The target is a tetratricopeptide (TPR_2) repeat protein from Nostocales: MIKYEQGDKETAIKQWQKAMKIDNKSAEPILALAVALYTKGEQQQAYQLAETALKLDKNFADTNFLKKNLWGDKIIADTQKLLSTPKMKTLLSQLR

The starting binder is a nanobody (VHH): EVQLVESGGGLVQAGGSLRLSCVASGINGSLDTMAWYRQPPGNERDWVATIVGITTVYADSVKGRFTVSRDNAKNTLYLQMNSLEPEDTATYYCWDIDKEIWGQGTLVTVSS

The predicted pose of the binder on its target:
Amino acid sequence: MIKYEQGDKETAIKQWQKAMKIDNKSAEPILALAVALYTKGEQQQAYQLAETALKLDKNFADTNFLKKNLWGDKIIADTQKLLSTPKMKTLLSQLR
Amino acid sequence: EVQLVESGGGLVQAGGSLRLSCVASGINGSLDTMAWYRQPPGNERDWVATIVGITTVYADSVKGRFTVSRDNAKNTLYLQMNSLEPEDTATYYCWDIDKEIWGQGTLVTVSS
């Protein structure tokens, strides 16, 4: 998360890839990757990855939960932008 | 250090199937974060599918028809394309998300 807050999204993505090699069912790195891809304009890819991550752990849709997991202010703001889109609101309304 | 080479493209009739391969060379790691894109003639490159670890996601236009898979022993990423339509005509590229490396592409032409 530190590299993302500094604007180094490329390095942040590489760090999240390493985390996924350790635990490839973890919602955290998948959502973080979705958010980074969203900010790069990869909207459809980001929507699908974010849905998958939140199906694994819906708590990551909660801003306070992200803060407890030491997510920085910049990536939290970008996550809120992604999850507030009409597409994501529809996808999230279908989660139970 | 990683090079990606797509193959398996060609001419196929509508309703047909085709399997694309993306072989990675110079690898000392994994194909954990990979994507397929396509560029229809005269159009921009569009996202098709992504695999991250064991998680797969697809563009709405290909869901249920295309399947991405990986054979780590062969350092190969696959795209199985079924129920092909003329709109699937494009040059298909694999992309390593982590290394930000593109392949050179393989042309798929779907005739009606």

The site is mostly helical. The nanobody's CDR1 lies against target Gln17 and Lys21, its CDR2 runs from target Met20 to Thr52, its framework meets target Glu42, Gln44, Gln45 and Gln48, and its CDR3 reaches target Lys14, Gln17 and Lys40. Numbering is sequential along each chain rather than by an antibody scheme, and all mutations are in the binder. Every structure and binding change described here is computed, not measured.

Round 1 tests Thr33Gln + Gly53Glu, which ranks worse than the starting design. In CDR1, Gln33 keeps the hydrogen bond to target Gln17 and adds one to its backbone. In CDR2, Glu53 lies against target Met20, Lys21 and Asn24, where glycine had no steady contact. However, binder Tyr37 stops packing against target Glu42, and binder Asp98 leaves target Lys14, suggesting that the larger side chains shift the fit.

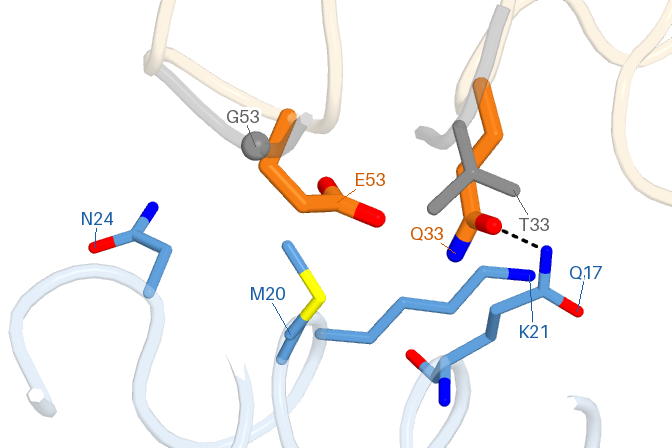
Thr33Gln + Gly53Glu beside target Gln17, Met20, Lys21 and Asn24, with old side chains gray, new ones orange and target residues blue. The close-ups each come from a single predicted structure, whose polar contacts are dashed; the description keeps to bonds found in a majority of the models.

In round 2, Ser30Thr + Thr50Val is predicted to weaken binding greatly, and no reliable complex emerges. Ser30 in CDR1 only grazed target Lys21, whereas Thr50 in CDR2 hydrogen-bonded to target Gln45. Valine has threonine's shape without its hydroxyl, so losing that bond is a plausible cause.

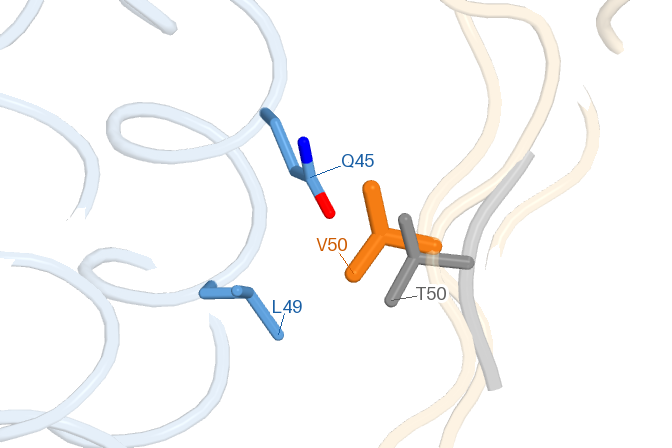
Thr50Val laid onto the earlier design's pose, with target Gln45 and Leu49.

Round 3, Asp32Ala + Thr55Gln, leaves predicted affinity about the same. Ala32 in CDR1 still rests on target Lys21, and Gln55 in CDR2 on target Thr52, so the exchanges seem to add little. Neither is kept.

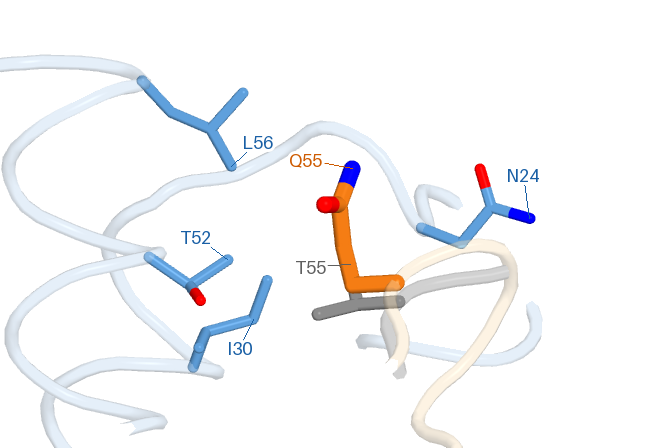
Thr55Gln with target Asn24, Ile30, Thr52 and Leu56.

With Tyr58Phe + Ile97Thr in round 4, predicted affinity is lower. Position 58 in CDR2 merely brushes target Gln48 either way. In CDR3, Thr97 trades light contact with target Leu33 and Gln45 for a hydrogen bond to target Gln17. The same packing by binder Tyr37 and Asp98 disappears as in round 1, which may outweigh the new bond.

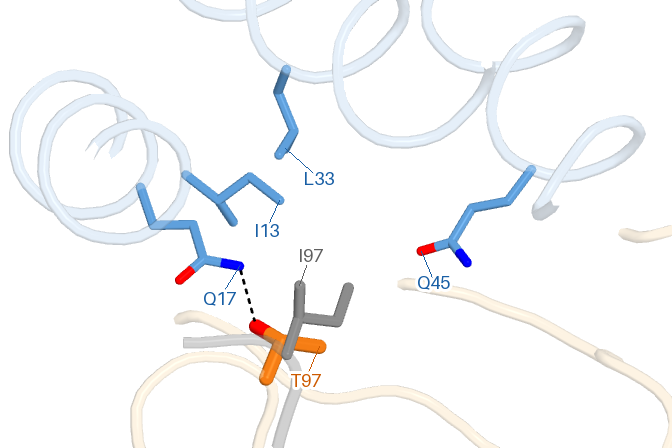
Ile97Thr with target Ile13, Gln17, Leu33 and Gln45.

The round 5 variant, Ile54Gln + Glu100Tyr, is predicted to bind more weakly. Gln54 in CDR2 meets target Asn24 as isoleucine did. In CDR3, tyrosine removes an unfavorable approach to the like-charged target Glu10, but also the salt bridge to target Lys40, which probably matters more. Binder Asp60 loses its salt bridge to target Lys87 as well.

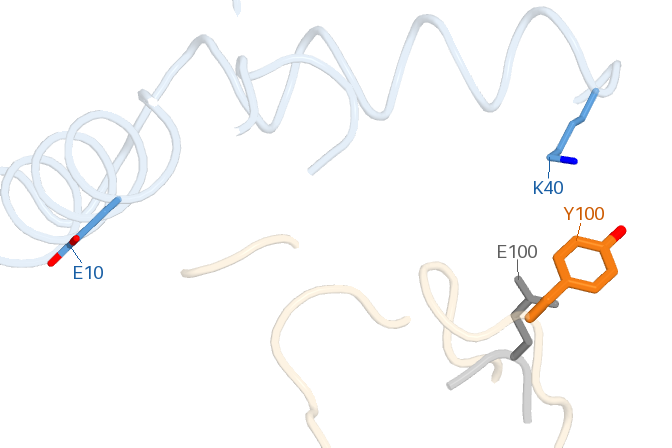
Glu100Tyr with target Glu10 and Lys40.

Round 6 combines Thr55Ile + Glu100Tyr and ranks worse. Ile55 retains the contact with target Thr52, and Tyr100 this time settles against target Lys40. Ring packing appears to be a poor substitute for the charge pair.

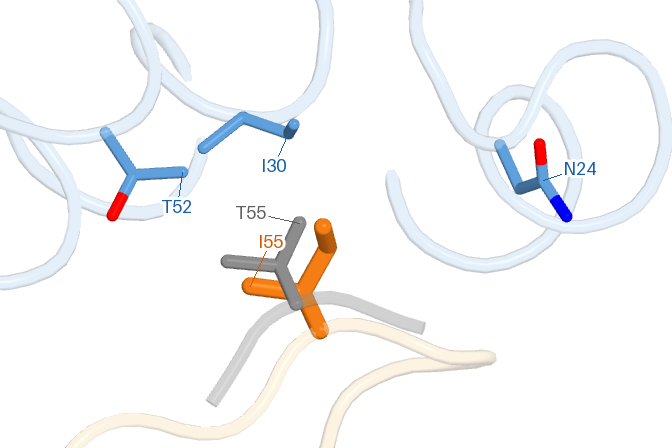
Thr55Ile with target Asn24, Ile30 and Thr52.

In round 7, Ile54Asp + Val57Ala lowers predicted affinity. Asp54 gains a hydrogen bond to target Asn24, but Ala57, also in CDR2, keeps only target Gln48 and no longer reaches Leu49. The lost hydrophobic contact may cost more than the polar one returns.

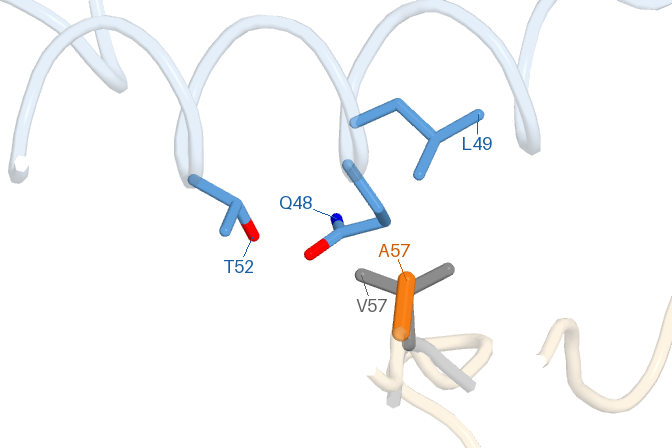
Val57Ala with target Gln48, Leu49 and Thr52.

Ser30Ala + Glu100Phe, in round 8, ranks far worse and yields no dependable binding pose. Serine had little contact to lose, while phenylalanine cannot form a salt bridge with target Lys40. That fits the tyrosine results, although it does not explain why this drop is so much larger.

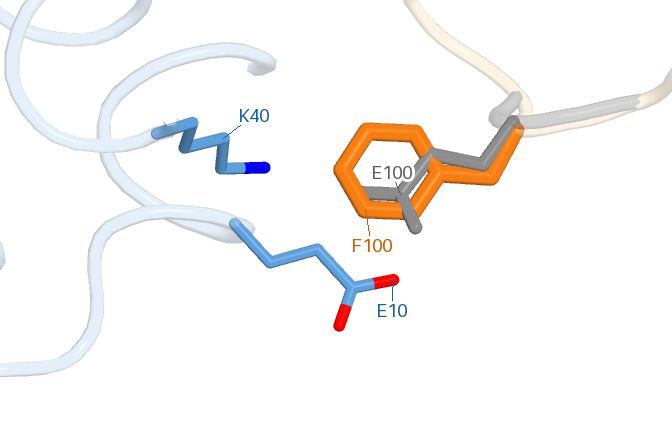
Glu100Phe laid onto the earlier design's pose, with target Glu10 and Lys40.

For Thr50Lys + Asp98Tyr in round 9, predicted affinity is much lower, and the binder cannot be placed with confidence. Thr50 sat against target Gln45, and Asp98 in CDR3 against target Lys14 and Gln17. Either larger residue could crowd its neighbors, and lysine also removes the hydroxyl at position 50.

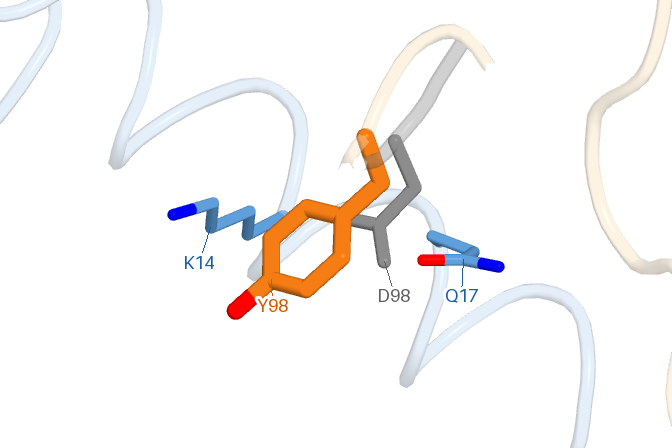
Asp98Tyr laid onto the earlier design's pose, with target Lys14 and Gln17.

Round 10 introduces Ser30Lys + Ile97Val, which is predicted to weaken binding. Lys30 loses serine's faint contact with target Lys21, perhaps through charge repulsion. Val97 skims target Leu37 and Gln45 instead of Leu33 and Gln45. Such marginal contacts leave the cause uncertain.

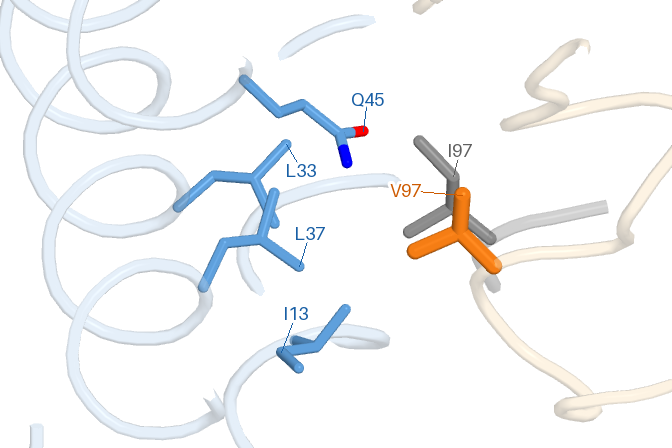
Ile97Val with target Ile13, Leu33, Leu37 and Gln45.

In round 11, Ile54Arg + Thr55Glu is predicted to strengthen binding. Arg54 gives up target Asn24 and finds no steady partner. Glu55, however, extends threonine's contact with target Thr52 to Ile30 and Leu56, presumably using the nonpolar stem of its side chain. This broader packing may explain the gain, but the mutations are not tested separately. Both enter the best design so far.

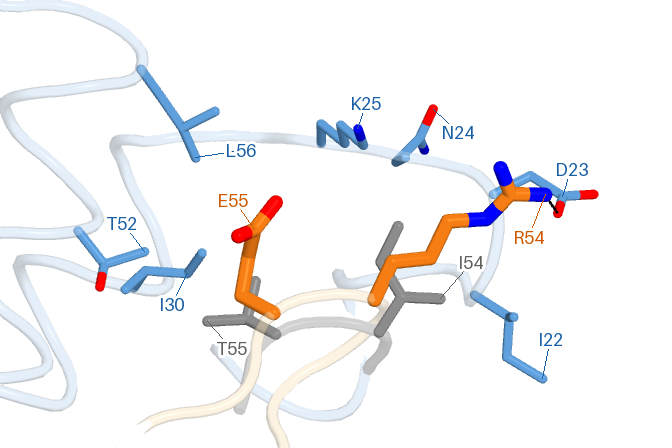
Ile54Arg + Thr55Glu with target residues including Asn24, Ile30, Thr52 and Leu56.

Round 12 applies Glu55Asp + Asp98Ile to that design and ranks far worse. Ile98 adds target Ile13 to the existing contacts with Lys14 and Gln17. Asp55 has glutamate's charge but is one methylene shorter, and it loses target Ile30 and Leu56, keeping only Thr52. Negative charge alone appears insufficient here.

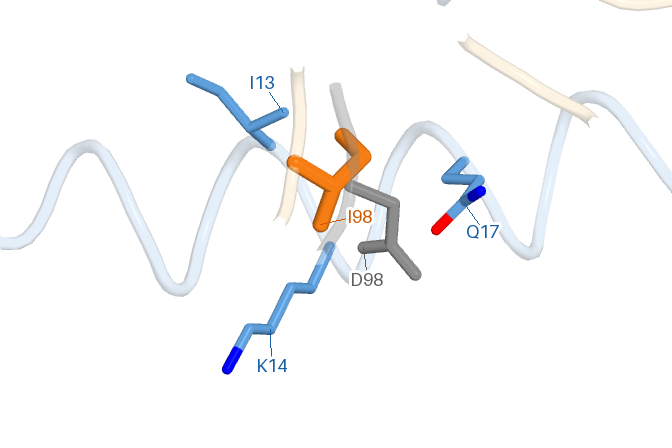
Asp98Ile with target Ile13, Lys14 and Gln17.

The round 13 pair, Thr50Ala + Gly53Ala, is predicted to bind much more weakly, with no trustworthy pose. Alanine cannot make Thr50's hydrogen bond to target Gln45 and offers less surface to target Leu49. Gly53 had no steady contact, although replacing it could restrict the loop's backbone.

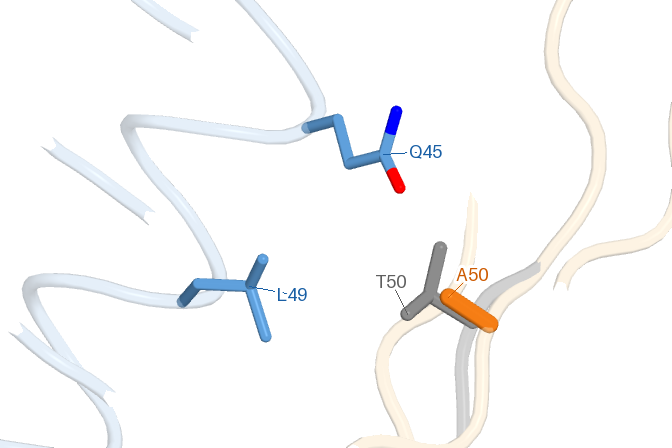
Thr50Ala laid onto the earlier design's pose, with target Gln45 and Leu49.

In round 14, Glu55Thr + Asp98Ile ranks about level with the best design so far and is not kept. Ile98 makes the same contacts as in round 12, while Thr55 holds target Ile30 and Thr52 but not Leu56. This variant differs from that of round 12 only at position 55, so aspartate there accounts for the gap between them, possibly by bringing a charge close to a hydrophobic patch that it cannot cover.

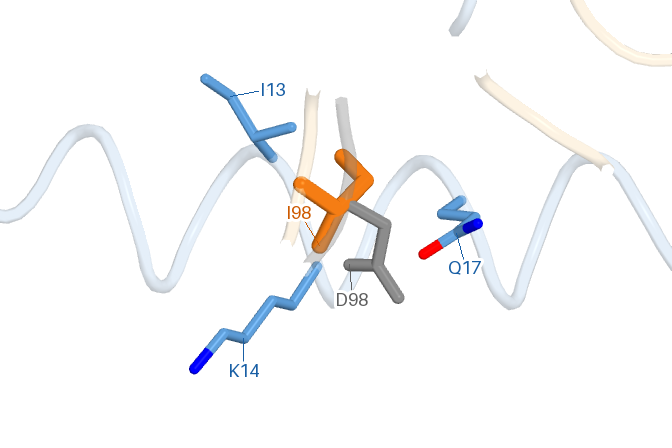
Asp98Ile with target Ile13, Lys14 and Gln17.

With Trp95Gln + Asp98Leu in round 15, predicted affinity is higher. Leu98 stays on target Gln17 and exchanges Lys14 for Ile13, a natural hydrophobic partner. Position 95 in CDR3 has no steady target contact before or after, so any effect from it is probably indirect. Both mutations are carried forward.

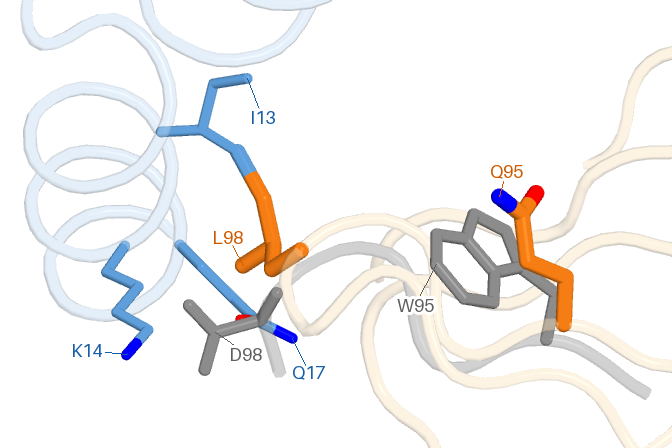
Trp95Gln + Asp98Leu with target Ile13, Lys14 and Gln17.

Round 16, Ser30Glu + Leu98Asn, leaves predicted binding essentially unchanged. Glu30 turns a glancing contact into a salt bridge with target Lys21. Asn98 leaves target Ile13 for Lys14 and hydrogen-bonds to Gln17, against which binder Thr33 also packs. The polar gains may simply offset the lost hydrophobic contact, and neither mutation is retained.

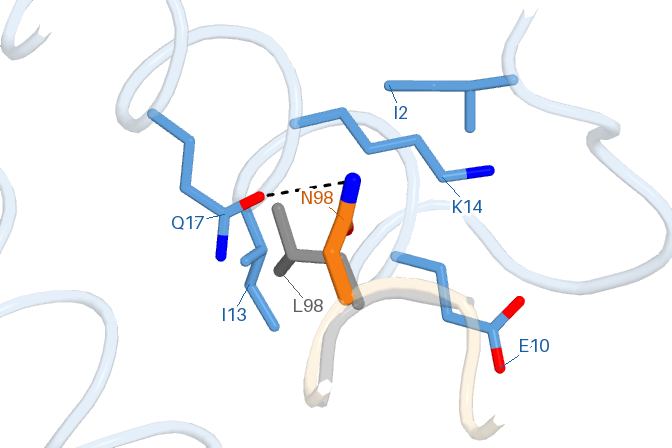
Leu98Asn with target residues including Ile13, Lys14 and Gln17.

In round 17, Ser30Asn + Thr56Lys ranks better, and both mutations are kept. Serine brushed target Gln17 and Lys21, and asparagine brushes only Lys21. Position 56 in CDR2 has no steady target contact with either side chain. The contacts do not explain this gain.

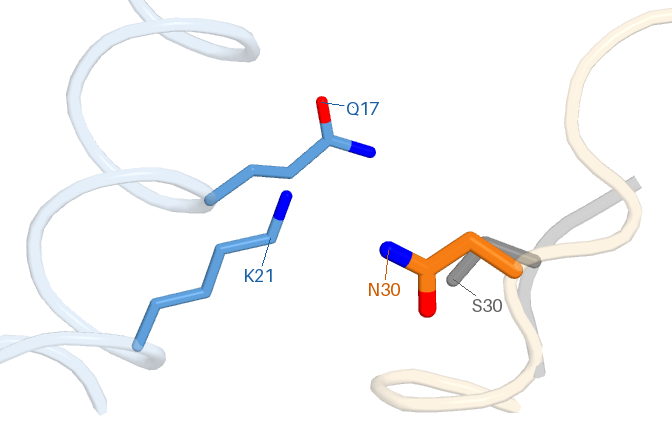
Ser30Asn with target Gln17 and Lys21.

The best design overall carries Ser30Asn + Ile54Arg + Thr55Glu + Thr56Lys + Trp95Gln + Asp98Leu. It ranks far better than the start and has a confidently predicted interface: EVQLVESGGGLVQAGGSLRLSCVASGINGNLDTMAWYRQPPGNERDWVATIVGREKVYADSVKGRFTVSRDNAKNTLYLQMNSLEPEDTATYYCQDILKEIWGQGTLVTVSS

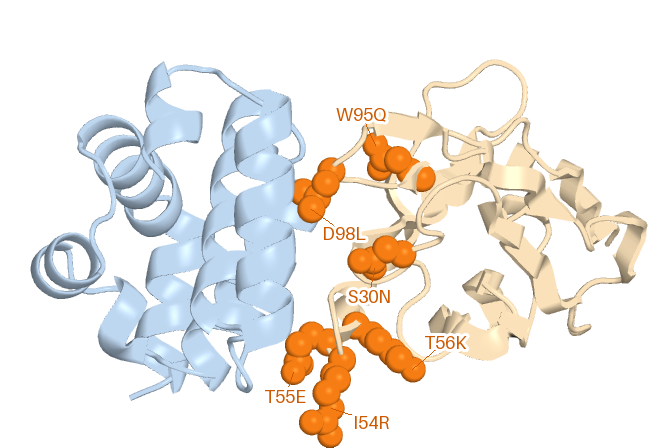
The whole final complex, with the target pale blue, the binder pale orange and side chains that differ from the start as orange spheres.

Against this target, the predictions favor hydrophobic packing on the helices, supported by specific polar bonds. In the binder's framework, Tyr37 hydrogen-bonds to target Glu42 and Gln45, Trp47 covers target Gln44, Gln45 and Gln48, and Lys63 hydrogen-bonds to target Gln48; these positions were not varied. CDR2 appears to need a small hydroxyl-bearing residue at 50 for target Gln45, and nonpolar bulk at 57 for target Leu49, alongside the unmutated Val52 on target Met20 and Ile30. Position 55 suits a side chain that reaches target Ile30 as well as Thr52, as glutamate does. In CDR3, Leu98 lies on target Ile13, Trp16 and Gln17, although a polar residue there can rank similarly when paired with Glu30, and position 100 favors an acid for target Lys40.

The predictions argue against aspartate at 55 and, less directly because the mutations came in pairs, against replacing Thr50, shortening Val57 or placing an aromatic ring at 100. An added hydrogen bond is no assurance of higher predicted affinity when packing is lost elsewhere.